The starting design is an 89-residue minibinder against the bacterial circadian clock protein KaiB.

Target sequence: MRLFVAGTAPRSLRVVESLRRICESHIAGRYELEIVDIYQQPDLADRDGILAAPTLLKVFPYPERRISGDLLDEGLILRGLQIDPTAEAR

Starting design: NNGPPSRLVRLIDRELARARAAPQLPVADADALRERVRELGRLLLRDGARTSSDKAAIFRMVQYVVDNPTPAGLRVVEALERYHRANNA

Predicted starting complex, target first:
């Protein structure tokens, strides 16, 4: 997964921390997360067709999914990643 | 494409600096403005971005307008649309 953020402001940090917590709670050990600042790595954001942040890009498994909106919303993340909210990772 | 900011970067940063007015209400068609700036961003990345700095500036412009779909945001979009037309038509 790639999480695209706009700069290093506290809001960007909160989104990163929230996503890590959600993934550790539900899919620990079963994900790889890359954080991309669209201002510091604009070529990578351009390659992936990202125009604005925050955006979560799930590259694997197929099909690719793009999740945008309020990325502090756990329900939005779980629905976008197709994670059963009643399943727990170890 | 050079050490100093390109003309595109300077234009974007000038327009964003001018848009630093007090918060405004969204325009009536805020979602249409957001899509318009996304399309503009795609065109500028395709036609006008030669360096990573150019791309980063385009992203700052797009992000500003997505977050601020206001009359100030509309003026930013209009200025960059004029720039794109002048350099590609």
């Amino acid at each position: 997964m790639r999480l695209f953020v706009a700069g290093t402001a506290p809001r960007s940090l909160r989104v990163v921390e929230s996503l890590r917590r959600i993934c550790e709670s539900h899919i620990a050990g079963r994900y790889e997360l890359e954080i991309v600042d669209i201002y510091q790595q604009p070529d990578l954001a351009d390659r992936d067709g990202i125009l604005a942040a925050p955006t979560l890009l799930k590259v694997f498994p197929y099909p690719e999914r793009r999740i945008s909106g309020d990325l502090l919303d756990e329900g939005l993340i779980l629905r976008g990643l197709q994670i059963d909210p009643t399943a727990e990772a170890r | 494409n050079n050490g100093p900011p390109s003309r595109l970067v300077r234009l974007i940063d000038r327009e964003l600096a001018r848009a630093r007015a007090a918060p405004q209400l969204p325009v009536a068609d805020a979602d249409a403005l957001r899509e318009r700036v996304r399309e503009l961003g795609r065109l500028l990345l395709r036609d006008g971005a030669r360096t990573s700095s150019d791309k980063a500036a385009i992203f700052r412009m797009v992000q500003y307008v997505v977050d601020n779909p206001t009359p100030a945001g509309l003026r930013v979009v209009e200025a960059l649309e004029r720039y794109h037309r002048a350099n590609n038509a």

The binder sits on KaiB mainly through helix 3. Its F59 nestles among target I38, Y39, P42, A45, D46 and L51. Binder A56 and R60 lean on target Y39, while binder V62 and R42 (from helix 2) rest against target L51. Polar contacts from binder S52, K55 and Q63 flank this largely hydrophobic centre.

All structures and outcomes here are computed predictions rather than measurements, so real binding may differ. Each round makes substitutions in the working design, the best binder so far.

## Round 1

Problem: What does L45->I + A56->M + R60->M do? L45, on helix 2, grazes target D46 and L51; A56 meets target Y39 and P42, and R60 shares that tyrosine.

Solution: The variant is predicted to bind far worse and is dropped. It has no reliable placement on KaiB; perhaps methionine overfills the alanine's space.

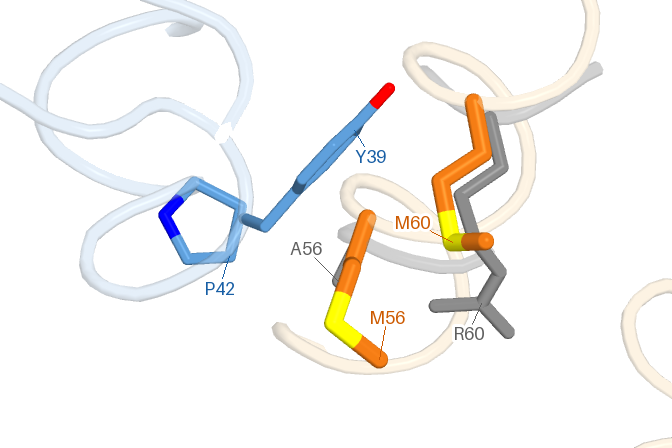
A56->M + R60->M near target Y39 and P42, with old side chains gray, new ones orange and target residues blue. In every panel, a dashed line is a polar contact in that particular model; only those that persist from model to model count as bonds in the text.

## Round 2

Problem: How does L45->V + R60->F fare, shortening the leucine near target D46 and L51 and replacing the arginine on target Y39?

Solution: The predicted effect is strongly negative, with no dependable pose. Aromatic rings can stack, but nothing shows that happening here.

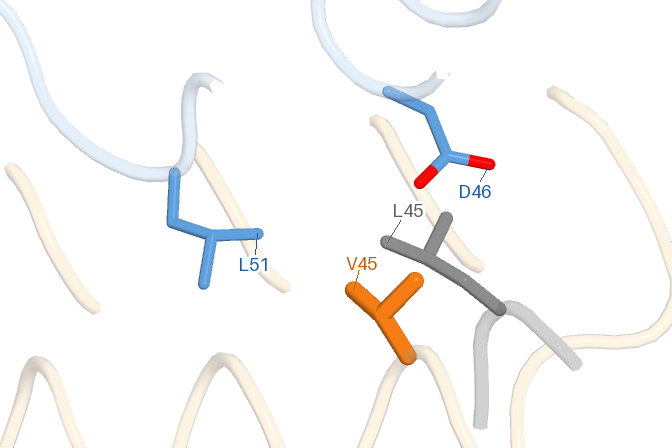
L45->V beside target D46 and L51.

## Round 3

Problem: R38, on helix 2, brushes target L51. What follows from R38->V + L45->V + A56->L, which also alters contacts with target D46, Y39 and P42?

Solution: This design is predicted to bind much worse, and its position is uncertain. Leucine may crowd the spot where alanine lets helix 3 approach closely.

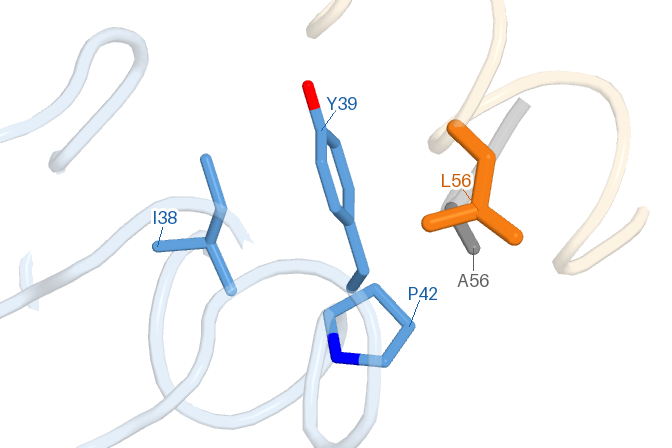
A56->L beside target I38, Y39 and P42.

## Round 4

Problem: Binder A56 and R60 both touch target Y39. What about A56->R + R60->W?

Solution: The predicted effect is again very negative. No convincing complex forms even with binder L45 intact, suggesting that bulky replacements around the tyrosine fit poorly.

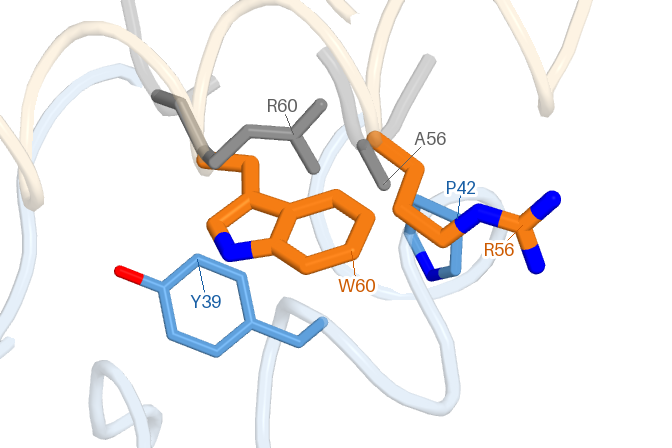
A56->R + R60->W against target Y39 and P42.

## Round 5

Problem: Binder K55 forms salt bridges with target D43 and D46, binder Q63 hydrogen-bonds to target A53's backbone, and binder R38 skims target L51. What does R38->H + K55->R + Q63->A yield?

Solution: Binding is predicted to be far worse, without a settled pose. Alanine cannot make glutamine's hydrogen bond, and arginine keeps lysine's charge but changes its geometry; either could matter.

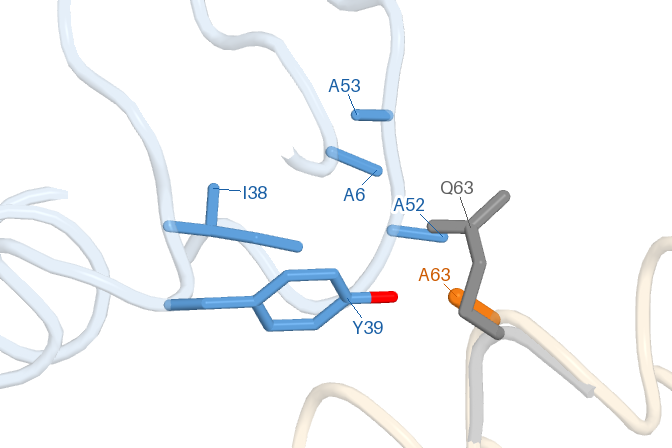
Q63->A, overlaid on the earlier pose, near target A6, A52 and A53.

## Round 6

Problem: Binder R38 and L45 lightly contact target L51, and binder R60 lies on target Y39. What if all become aromatic, through R38->Y + L45->F + R60->F?

Solution: A large negative effect is predicted, and docking becomes uncertain. Rigid rings may adapt less readily than the flexible chains they replace.

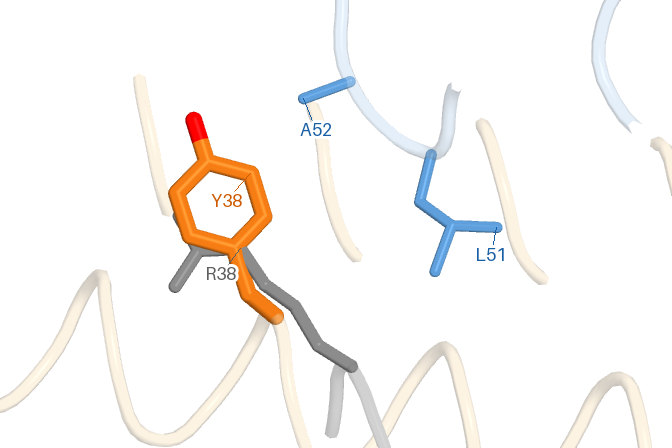
R38->Y near target L51 and A52.

## Round 7

Problem: What happens with R38->H + L45->F, which changes only helix 2's glancing contacts with target L51 and D46?

Solution: The pair is predicted to bind much worse, with no trustworthy placement. Such faint original contacts do not explain so large a loss.

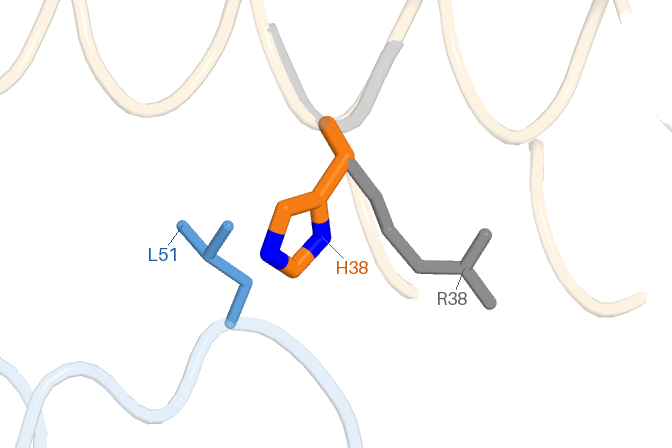
R38->H, overlaid on the earlier pose, beside target L51.

## Round 8

Problem: Binder F59 fills the central patch, with L45 near target D46 and R60 on target Y39. How does L45->Y + F59->L + R60->Q compare?

Solution: Its predicted effect is sharply negative, leaving the new contacts unknown. Leucine is hydrophobic but may not match the ring's broad, flat fit.

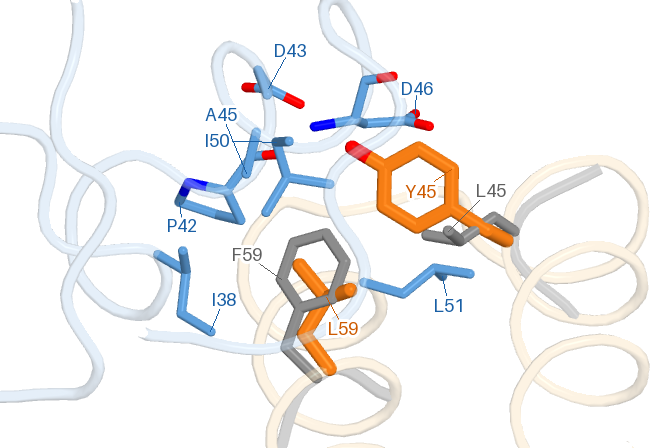
F59->L + L45->Y, overlaid on the earlier pose, near target I38, P42, D46 and L51.

## Round 9

Problem: What of L45->H + A56->K + F59->W, enlarging that central ring and changing its neighbours on target D46 and P42?

Solution: The variant is predicted to bind far worse and finds no clear pose. The patch may suit phenylalanine's shape specifically, though the other substitutions could be responsible. The starting design remains the working design.

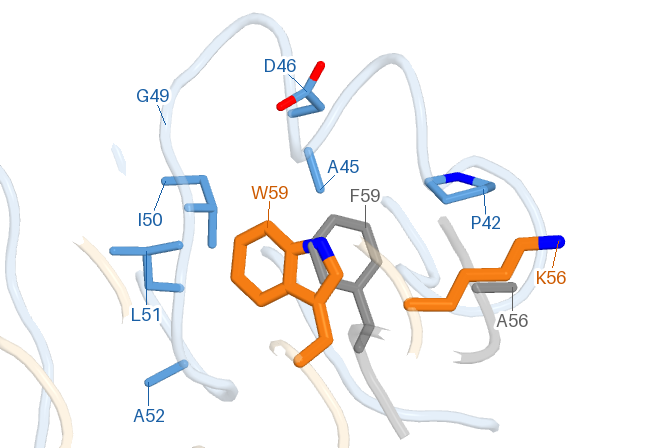
F59->W + A56->K near target P42, A45, D46 and L51.

## Round 10

Problem: Binder N1, in a loop, and R20, on helix 1, make no lasting target contact. What does N1->S + R20->A do?

Solution: It is predicted to bind better and becomes the working design. Neither new residue engages KaiB, so contacts do not explain the gain; alanine might stabilize helix 1.

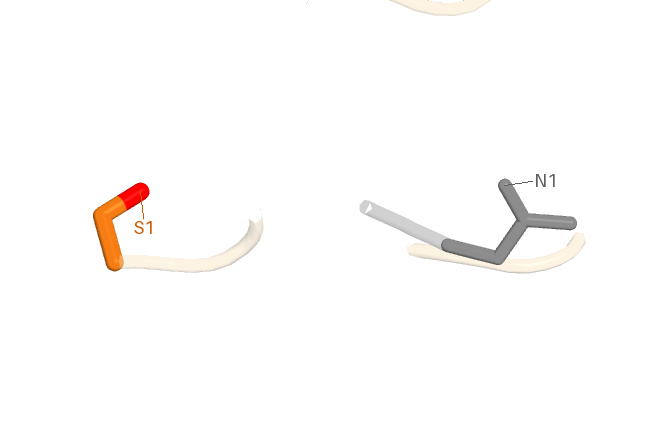
N1->S, with the old binder overlaid on the new pose and no target residue nearby.

## Round 11

Problem: Binder R42 rests on target L51, which binder F59 also touches. How does R42->Y + F59->I fare?

Solution: The predicted effect is strongly negative, and no reliable complex emerges. Branched isoleucine may cover the central patch poorly, although tyrosine's share cannot be separated.

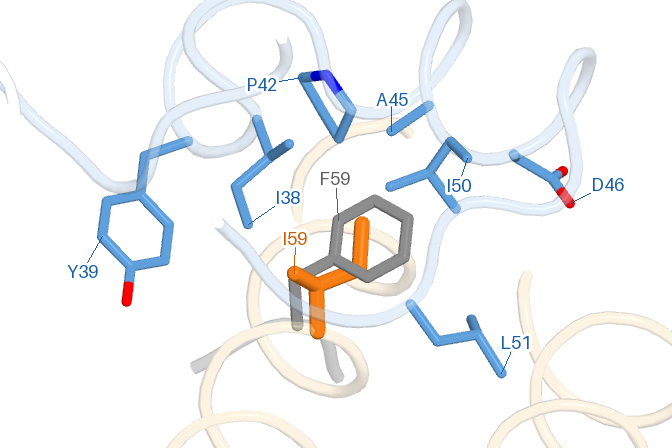
F59->I among target I38, Y39, P42 and L51.

## Round 12

Problem: Binder R38 now presses against target L51, as does binder V62, while E35 on helix 2 has no stable partner. What follows from E35->R + R38->L + V62->T?

Solution: The predicted effect is positive, and all three are kept. Binder L38 lies against target L51, T62 hydrogen-bonds to that residue's backbone, and R35 stays unengaged. Plausibly, leucine suits the greasy side chain while threonine's hydroxyl satisfies the polar backbone, but no substitution is tested alone.

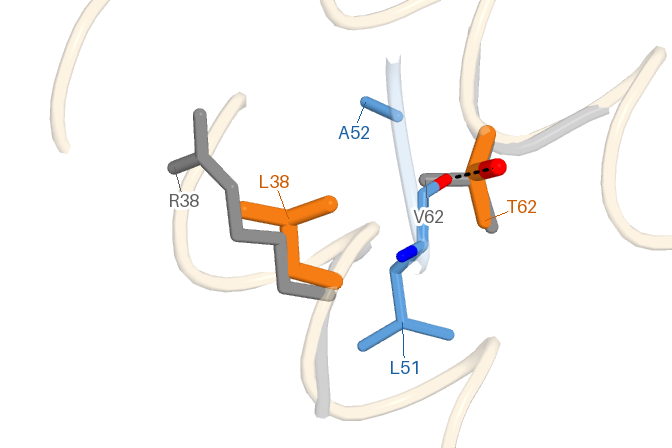
V62->T + R38->L beside target L51 and A52.

## Round 13

Problem: Binder A30 on helix 2, and R75 and N88 on helix 4, lack persistent target contacts. What about A30->P + R75->A + N88->L?

Solution: This variant is predicted to bind better and is carried forward. The new residues also stay out of the interface, so any benefit may come through the binder's own fold.

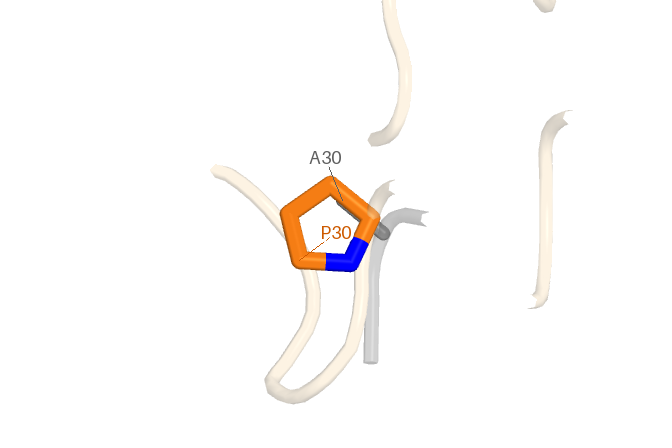
A30->P, with no target residue close enough to draw.

## Round 14

Problem: Binder L38 touches target L51, S52 hydrogen-bonds to target D43, and K55 pairs with target D43 and D46. What does L38->E + S52->D + K55->R bring?

Solution: Binding is predicted to be much worse, with the pose unresolved. Aspartate probably repels target D43, and glutamate is an unlikely partner for a leucine.

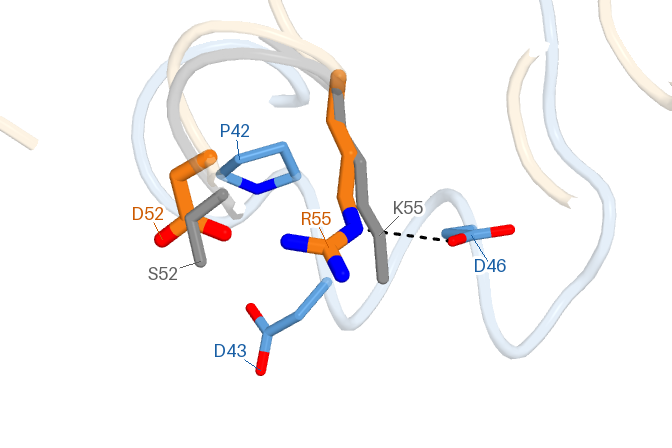
K55->R + S52->D near target P42, D43 and D46.

## Round 15

Problem: Binder L45 now rests on target D46, and D67 on helix 3 forms a salt bridge with target R11. How does L45->N + D67->Q compare?

Solution: A large negative effect is predicted, and the binder cannot be placed securely. Neutral glutamine forfeits the charge pairing, while asparagine may lose leucine's packing.

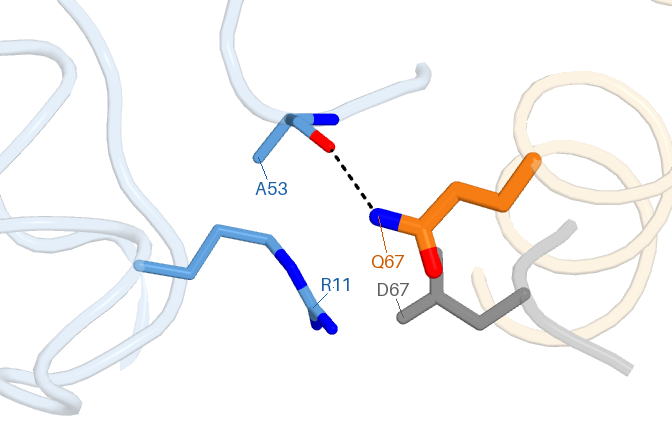
D67->Q near target R11 and A53.

## Round 16

Problem: Binder R42 now only grazes target L51, while L45 meets target D46 and S52 bonds to target D43. What does R42->M + L45->F + S52->T do?

Solution: It is predicted to bind far worse, with no credible pose. Losing binder L45 is a recurring suspect, though that change is never made alone.

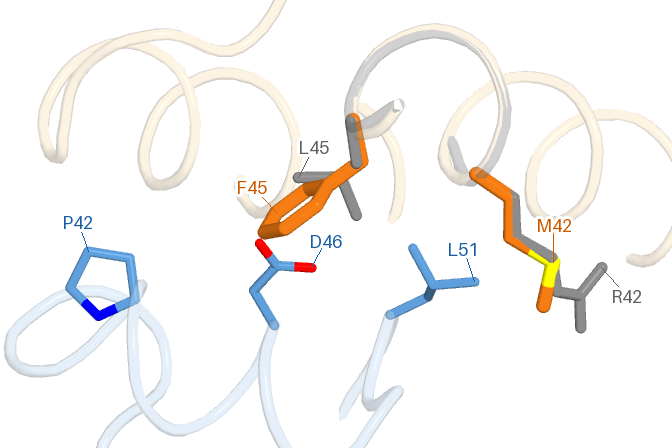
L45->F + R42->M, overlaid on the earlier pose, near target P42, D46 and L51.

## What KaiB wants

The best design comes from round 13 and is predicted to bind far better than the start. It carries N1->S + R20->A + A30->P + E35->R + R38->L + V62->T + R75->A + N88->L.

Final design: SNGPPSRLVRLIDRELARAAAAPQLPVADPDALRRRVLELGRLLLRDGARTSSDKAAIFRMTQYVVDNPTPAGLAVVEALERYHRANLA

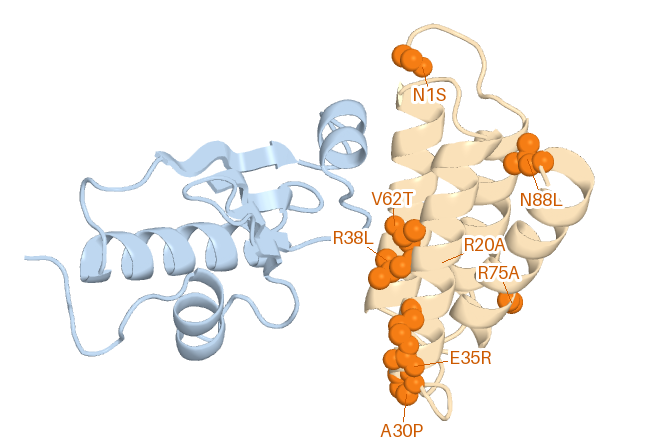
The final complex, with the target pale blue, the binder pale orange and substituted side chains as orange spheres.

The predictions favor a helix that sets F59 into the patch around target I38, Y39, P42 and L51, with small A56 against target P42 and R60 along target Y39. They favor meeting target L51 twice: its side chain with hydrophobic L38, its backbone with T62's hydroxyl.

Around that centre, they favor complementary polar groups: binder S52 and positive K55 at the target's acidic D43/D46 patch, binder Q63 at target A53's backbone, and negative D67 facing target R11.

They disfavor combinations that replace binder L45, F59 or R60, enlarge A56, disturb those polar pairings, or put acids beside target D43 and L51. Because substitutions always come in groups, each single-position preference remains an inference.